Target, the DUF6673 domain-containing protein from Amedibacillus dolichus: MSQFKIPQWEVNGMKLPFDFDDADTMDRYMEAIMQLQEDAKNIATEGTRADEIRSYCALFDKMYDHIFGAGTADKIFEGRKNIRLYDKTYDDFIGFVKRCRMQTQQAMMNKVNKYSGKRNQQKRNFH

Starting antibody Fv, heavy and light variable domains: VH: EVQLQQSGAELVKPGASVKLSCTASGFASTGLYVHWVKQRPEQGLEWIGRIIDDFDVVKYDPKFQGKATITADTSSNSAYLQLSSLTSEDTAVYYCSRDYIILREYYWGQGTLVTVSA VL: DIQMTQSPSSLSASLGGKVTITCKASQDIRKLLAWYQHKPGKGPRLLIHYASRLSPGIPSRFSGSGSGRDYSFSISNLEPEDIATYYCLQLYNPGTFGGGTKLEIK

The predicted pose of the binder on its target:
Amino acid sequence: MSQFKIPQWEVNGMKLPFDFDDADTMDRYMEAIMQLQEDAKNIATEGTRADEIRSYCALFDKMYDHIFGAGTADKIFEGRKNIRLYDKTYDDFIGFVKRCRMQTQQAMMNKVNKYSGKRNQQKRNFH
Amino acid sequence: EVQLQQSGAELVKPGASVKLSCTASGFASTGLYVHWVKQRPEQGLEWIGRIIDDFDVVKYDPKFQGKATITADTSSNSAYLQLSSLTSEDTAVYYCSRDYIILREYYWGQGTLVTVSA
Amino acid sequence: DIQMTQSPSSLSASLGGKVTITCKASQDIRKLLAWYQHKPGKGPRLLIHYASRLSPGIPSRFSGSGSGRDYSFSISNLEPEDIATYYCLQLYNPGTFGGGTKLEIK
Repeated sequence: MSQFKIPQWEVNGMKLPFDFDDADTMDRYMEAIMQLQEDAKNIATEGTRADEIRSYCALFDKMYDHIFGAGTADKIFEGRKNIRLYDKTYDDFIGFVKRCRMQTQQAMMNKVNKYSGKRNQQKRNFH
Repeated sequence: EVQLQQSGAELVKPGASVKLSCTASGFASTGLYVHWVKQRPEQGLEWIGRIIDDFDVVKYDPKFQGKATITADTSSNSAYLQLSSLTSEDTAVYYCSRDYIILREYYWGQGTLVTVSA
Repeated sequence: DIQMTQSPSSLSASLGGKVTITCKASQDIRKLLAWYQHKPGKGPRLLIHYASRLSPGIPSRFSGSGSGRDYSFSISNLEPEDIATYYCLQLYNPGTFGGGTKLEIK
């Protein structure tokens, strides 16, 4: 008996499960993103350039650990504190979440069309 | 590069409703905030509200409660502003912006003129 | 609500000169303040964000500073295209604009 496949975010040679259909996972995701926003209001704007970089990176470390569990950020970044790396990783993660959402929305729309008896996989031919 | 494209100008009658759109292109990461701003001649800029588009969490300026409805569609990278029960006071240019405070970047749409005329 | 008091409401200056505009917040807004230029018939143009960071493509003759409740914006070496109305916007508890400053150049 096959099990439902949970989407996996692939990053730094790891596969991190992200169950877009799981309420607890979605709660952690929302809480982490909103906390990132609030913490960003208070990041260090004084001190050395290195202090600014570390403060910036710490925001995301907290987010990934909140979503995927303690120690996750350390495995993703391996101690590197680099703004460009963190920005690229965040964009990749958000892109992955967006793809999960789109796939879920398409699957739900397919169910609605199947039960309505209309437009059963047929493309719309508006022009 | 991120660009915000707003829907075209609207000419509408008093009492009607209108729905404006704002669509991001480029890497359309889930924007943390999408804001809507009203600009009338000689009245300056007024913040209408914002949405956190992944979560449909909306906040309005009290002045726009009941007038404005902000929604989003993450699958199309779009946010919407609906204005109801239109009056001449609603004639303005409406701007969307995406605020990436964490990245310290702001993007603005080109504006949409709404004209309410009998 | 966070109140933003922008001063002056209007000012006049000579080409090549320098002007300074201030915004005072009713509470600490942690540098979450932007400065915008607005010209009739055009959308707002973001000049400065996070109190002092120049937006991409904005000339360095525009500058901003401040922290806590007190923020300043300056334009040096004024050019004719700087005729506009300027606004601050606080984003700490979004979103309150200042009252605007109308700049004229003589």

The site is mostly helical. It includes a largely nonpolar stretch from Y29 to L36, polar residues from Q37 to T45, and the charged residues D91, K98 and R101. Antibody residues are labelled heavy or light and numbered sequentially along each chain; unlabelled residues belong to the target. Every structure and outcome here is an in silico prediction from a model of the interface, and none has been measured.

## Candidate 1: heavy 55 and 103

The edits are heavy F55→L and heavy L103→Y. Heavy F55 rests against Y29, M30 and I33, while heavy L103 has no lasting contact. By the model, binding is about as likely as before, so the starting design stays.

The leucine covers the same patch plus M34, and the tyrosine hydrogen-bonds to D87. Heavy D54 trades its salt bridge with R101 for a backbone hydrogen bond, so gains and losses may cancel.

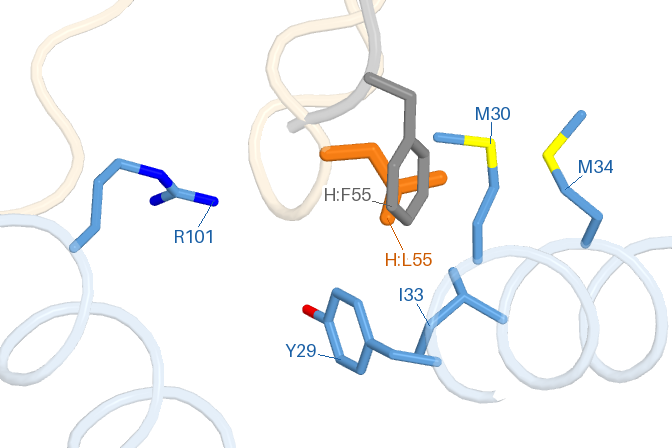
Heavy F55→L beside Y29, M30, I33, M34 and R101, with the old side chain gray, the new one orange and target residues blue. The close-ups each come from a single predicted structure, whose polar contacts are dashed; the text follows the consensus of the predictions, so the two can differ.

## Candidate 2: heavy 27 and 55

Heavy F27→R replaces a residue with no steady partner, and heavy F55→I changes the ring lying on Y29, M30 and I33. The pair is computed to be neutral and is not kept.

The pose shifts, with the arginine forming a salt bridge to D91 and the isoleucine adding M34. The nonpolar patch seems able to accept an aliphatic side chain, at least alongside this second edit.

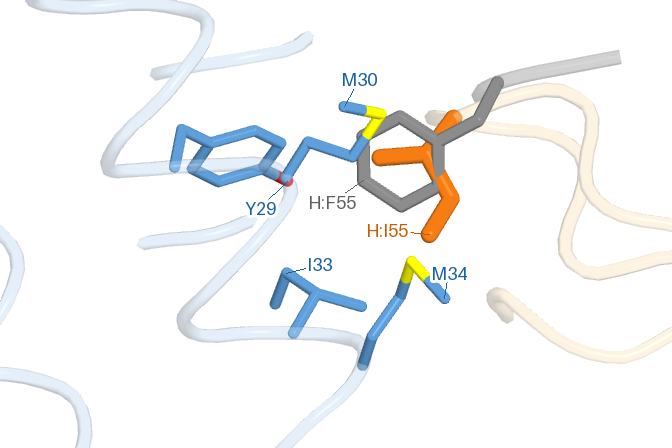
Heavy F55→I with Y29, M30, I33 and M34.

## Candidate 3: light 32

Light L32→F enlarges a side chain that lies against K41. In silico it performs on a par with the starting design, which remains in place.

The phenylalanine also meets K41. Either residue can cover the hydrocarbon part of a lysine, and the ring finds no additional partner.

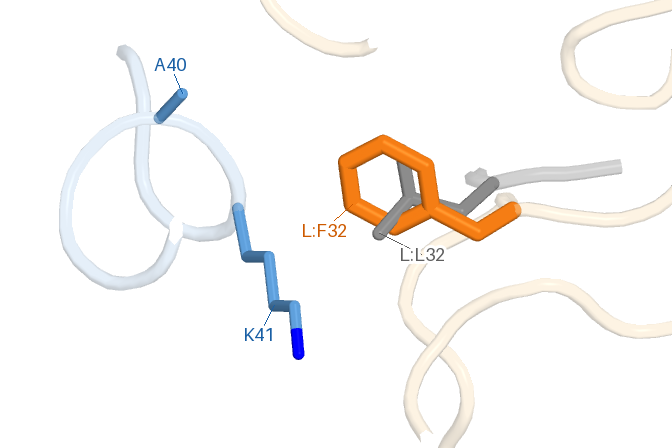
Light L32→F with A40 and K41.

## Candidate 4: heavy 32 and 55

Heavy L32→S comes with heavy F55→I. The old leucine touches Q37, and the phenylalanine touches Y29, M30 and I33. Together the edits are expected to hurt, and both are dropped.

The model finds no reliable placement for this antibody. Since heavy I55 is tolerated in candidate 2, the loss of leucine's nonpolar bulk is a suspect, but neither edit is tested alone.

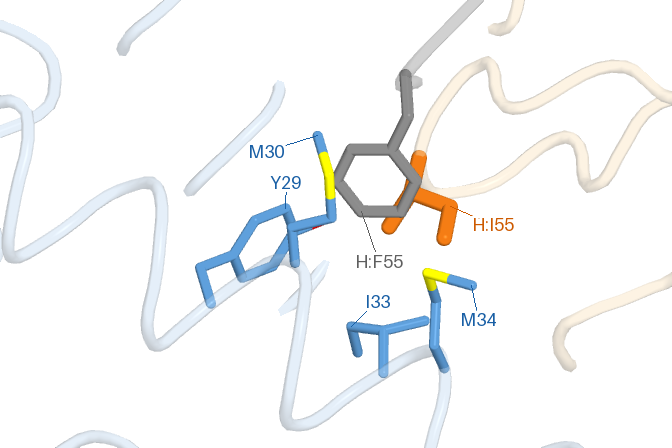
Heavy F55→I near Y29, M30, I33 and M34.

## Candidate 5: light 30

Light R30 hydrogen-bonds to N42, and the edit is light R30→Y. This candidate is less likely to bind, by the model, so the arginine stays.

The pose is too uncertain to read contacts from. Plausibly, a rigid ring cannot reach N42 as the long, flexible arginine does.

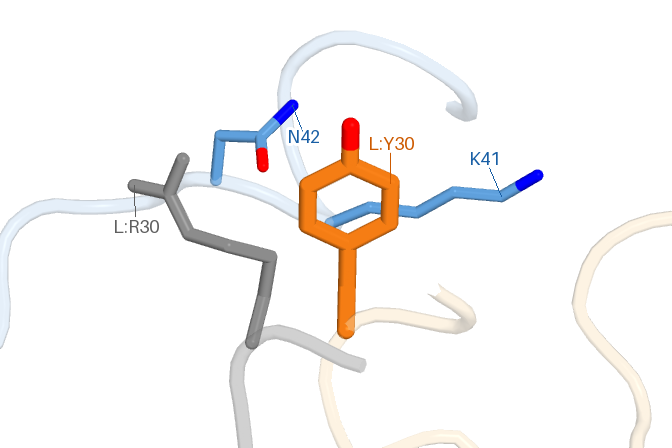
Light R30→Y with K41 and N42.

## Candidate 6: heavy 27 and 30

The edits are heavy F27→H and heavy T30→S, both in CDR-H1. The phenylalanine has no consistent contact, and the threonine only grazes Y29 and I94. The candidate outperforms the start in silico and becomes the best design so far.

Both new residues hydrogen-bond to D91, and the serine also sits against Y90. Heavy Y100 gains Y90, heavy I101 gains F60 and heavy S75 gains M102, while heavy I102 leaves L36. Supplying donors to the D91 carboxylate probably helps, though the credit belongs to the pair.

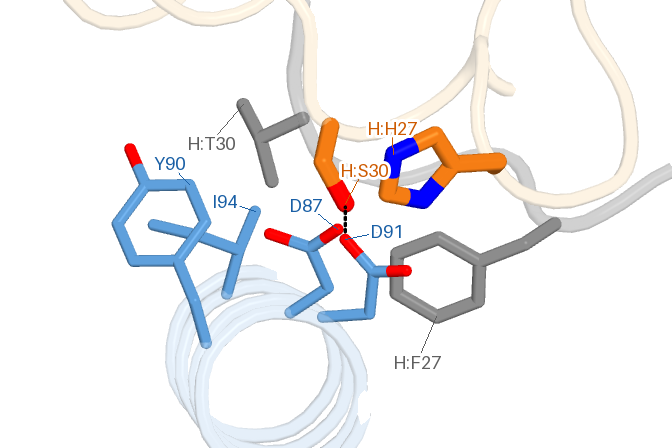
Heavy F27→H and T30→S with D87, Y90, D91 and I94, the old binder laid onto the new pose.

## Candidate 7: heavy 27

Heavy H27→N alters one of the hydrogen-bond partners of D91. The edit is predicted to destabilize the complex, and histidine is retained.

Asparagine only brushes D91. The pose moves, and heavy Y100 and heavy I101 lose their hold on Y90. Polarity alone appears insufficient: the shorter amide may lack histidine's reach or geometry.

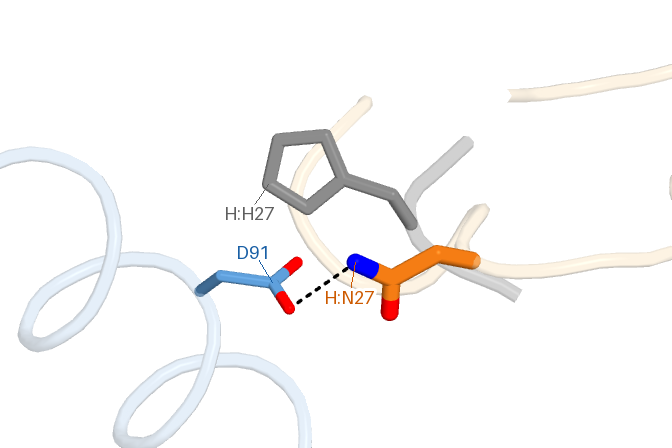
Heavy H27→N with D91, the old binder laid onto the new pose.

## Candidate 8: heavy 104

Heavy R104→Y replaces a CDR-H3 residue that lies along Y56, hydrogen-bonds to it and forms a salt bridge with D87. The model sees little difference, leaving the best design so far unchanged.

The tyrosine contacts Y56 and I83 without either polar bond. Added nonpolar contact may compensate, which suggests that the salt bridge is dispensable.

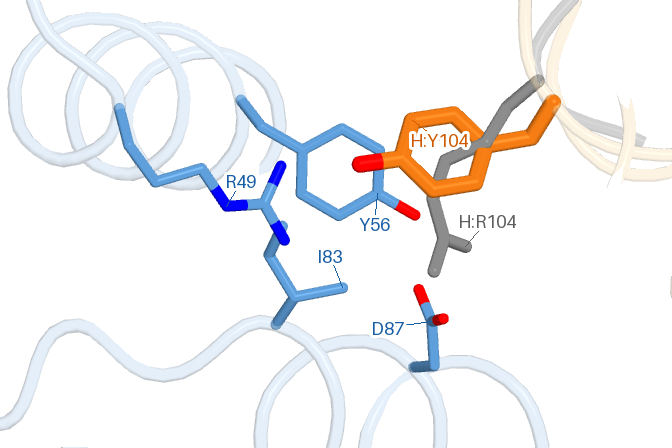
Heavy R104→Y among R49, Y56, I83 and D87.

## Candidate 9: light 53

Light R53, in CDR-L2, forms a salt bridge with E52. The edit light R53→K is computed to be favorable and is carried forward.

Lysine preserves the bridge and also lies against T45, although heavy S75 and heavy I101 lose contact with M102 and Y90, respectively. The slimmer side chain may fit better here while supplying the same charge.

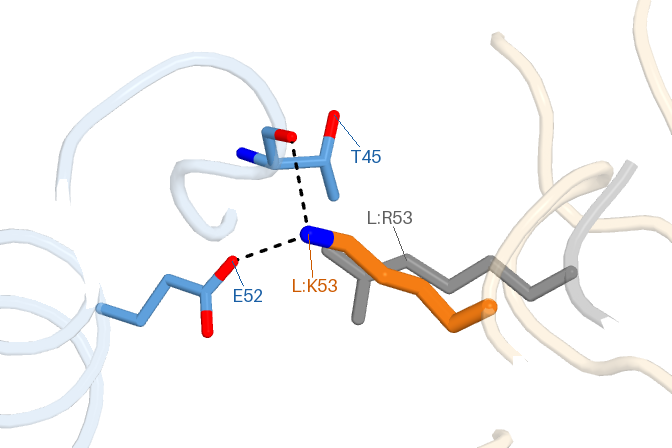
Light R53→K with T45 and E52.

## Candidate 10: heavy 101

Heavy I101→L swaps isomers at a CDR-H3 position touching L36 and F60. Binding becomes more likely, by the model, and this is now the best design so far.

Leucine keeps L36 and exchanges F60 for A40 and Y56, while heavy T74 gains contact with R101. With size and greasiness essentially unchanged, shape is the likely reason: leucine branches farther from the backbone.

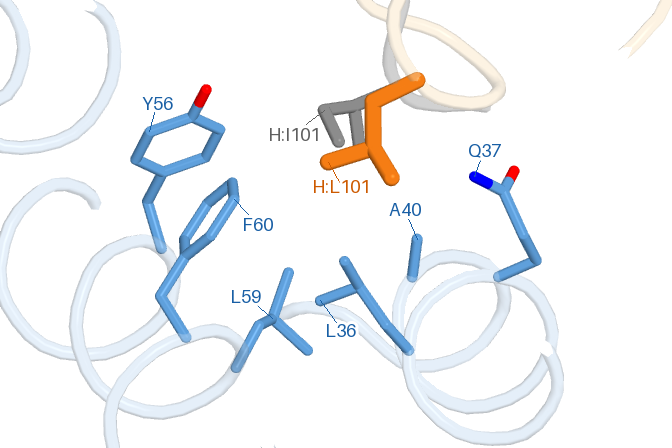
Heavy I101→L among L36, Q37, A40, Y56, L59 and F60.

## Candidate 11: heavy 33

The ring of heavy Y33 lies against Q37, and the edit is heavy Y33→N. It underperforms the best design so far in silico and is set aside.

Asparagine hydrogen-bonds to Q37, but heavy L32 loses that residue, heavy H27 loses D87 and heavy S30 loses Y90. One hydrogen bond apparently cannot replace a broad ring that may also support the loop.

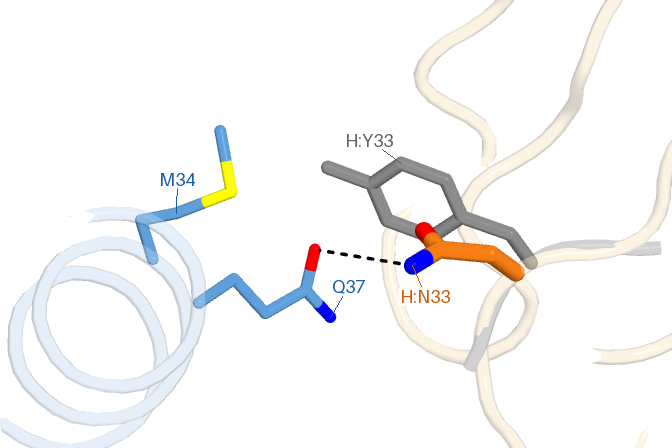
Heavy Y33→N with M34 and Q37.

## Candidate 12: light 92

Light Y92→K changes a residue that meets K41 through both close packing and a backbone hydrogen bond. The result is computed to be unfavorable, so tyrosine stays.

Only the hydrogen bond survives. The likely costs are the lost ring contact and a positive charge placed beside another.

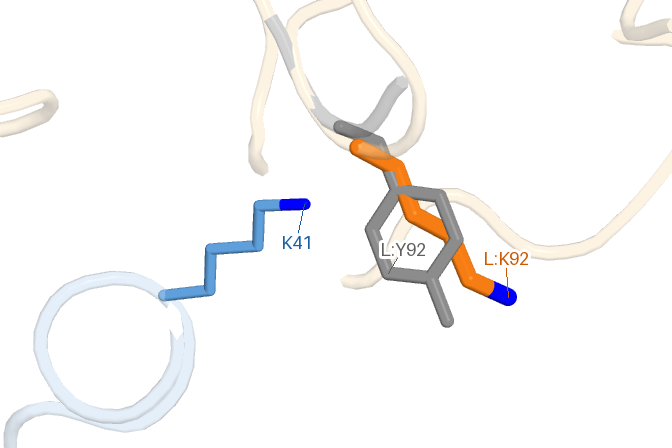
Light Y92→K with K41.

## Candidate 13: heavy 27 and 55

Heavy H27→F is combined with heavy F55→I. The histidine touches D87 and hydrogen-bonds to D91, and the phenylalanine covers Y29, M30, I33 and M34. The pair is expected to hurt severely and is discarded.

No dependable pose emerges. Phenylalanine cannot donate a hydrogen bond to D91, which fits the lesson of candidate 7, but the isoleucine may share the blame.

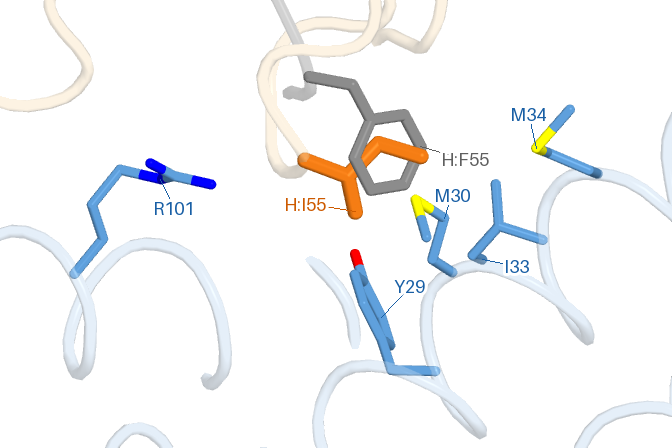
Heavy F55→I with Y29, M30, I33, M34 and R101.

## Candidate 14: heavy 54

Heavy D54→V replaces a CDR-H2 residue that hydrogen-bonds to Y29 and holds R101 by a salt bridge and a backbone hydrogen bond. It is predicted to destabilize the complex greatly, and aspartate is retained.

Valine keeps the backbone bond and touches K98, but loses the salt bridge and the bond to Y29. Contacts with D87, Y90 and A40 also fall away. A nonpolar group probably suits this basic corner poorly.

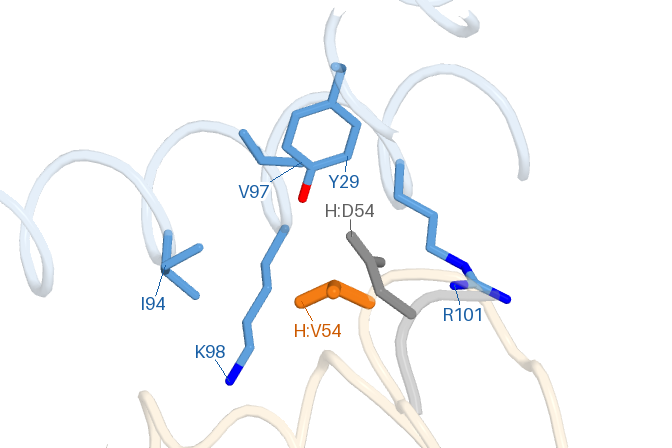
Heavy D54→V among Y29, I94, V97, K98 and R101.

## Candidate 15: heavy 31

Heavy G31→K adds a long side chain where there is no stable target contact. By the model, this candidate is far less likely to bind, and it is not adopted.

The lysine just skims K98 and the pose shifts. Heavy H27 loses D87 and D91, and heavy S30 loses Y90. The loop may need glycine's small size or backbone freedom, and repulsion from K98 could contribute.

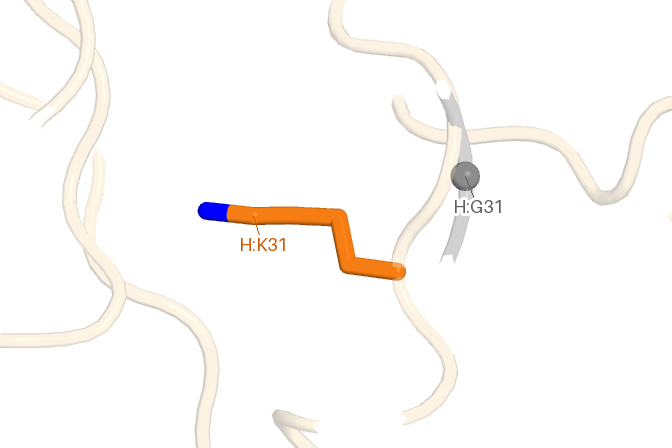
Heavy G31→K, with no target residue close enough to be drawn.

## The final design

The best design overall is candidate 10: VH: EVQLQQSGAELVKPGASVKLSCTASGHASSGLYVHWVKQRPEQGLEWIGRIIDDFDVVKYDPKFQGKATITADTSSNSAYLQLSSLTSEDTAVYYCSRDYLILREYYWGQGTLVTVSA VL: DIQMTQSPSSLSASLGGKVTITCKASQDIRKLLAWYQHKPGKGPRLLIHYASKLSPGIPSRFSGSGSGRDYSFSISNLEPEDIATYYCLQLYNPGTFGGGTKLEIK

It carries heavy F27→H, heavy T30→S, heavy I101→L and light R53→K. It far outperforms the start in silico, although confidence in its predicted interface is only moderate.

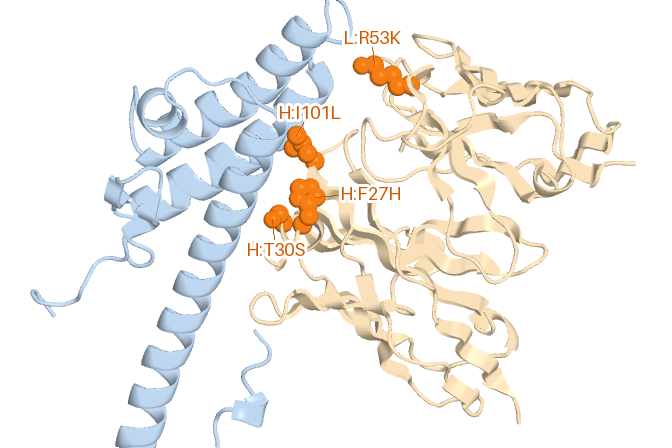
The whole final complex, target pale blue and binder pale orange, with side chains that differ from the start as orange spheres.

The predictions favor hydrogen-bond donors facing D91, supplied by heavy H27, S30 and Y100, and aspartate at heavy 54 facing Y29 and R101. On the light chain they favor lysine at 53 for E52 and arginine at 30 for N42.

Nonpolar contact carries much of the rest: leucine at heavy 101 against L36, A40 and Y56, a hydrophobic residue at heavy 55 over Y29 to M34, and tyrosines at heavy 33 and light 92 against Q37 and K41. Light 32 and heavy 104 each tolerate an aromatic replacement. The predictions argue against trading those tyrosines for asparagine or lysine, removing the acid at heavy 54, weakening the bonds to D91, or putting a long, positive side chain in place of heavy G31.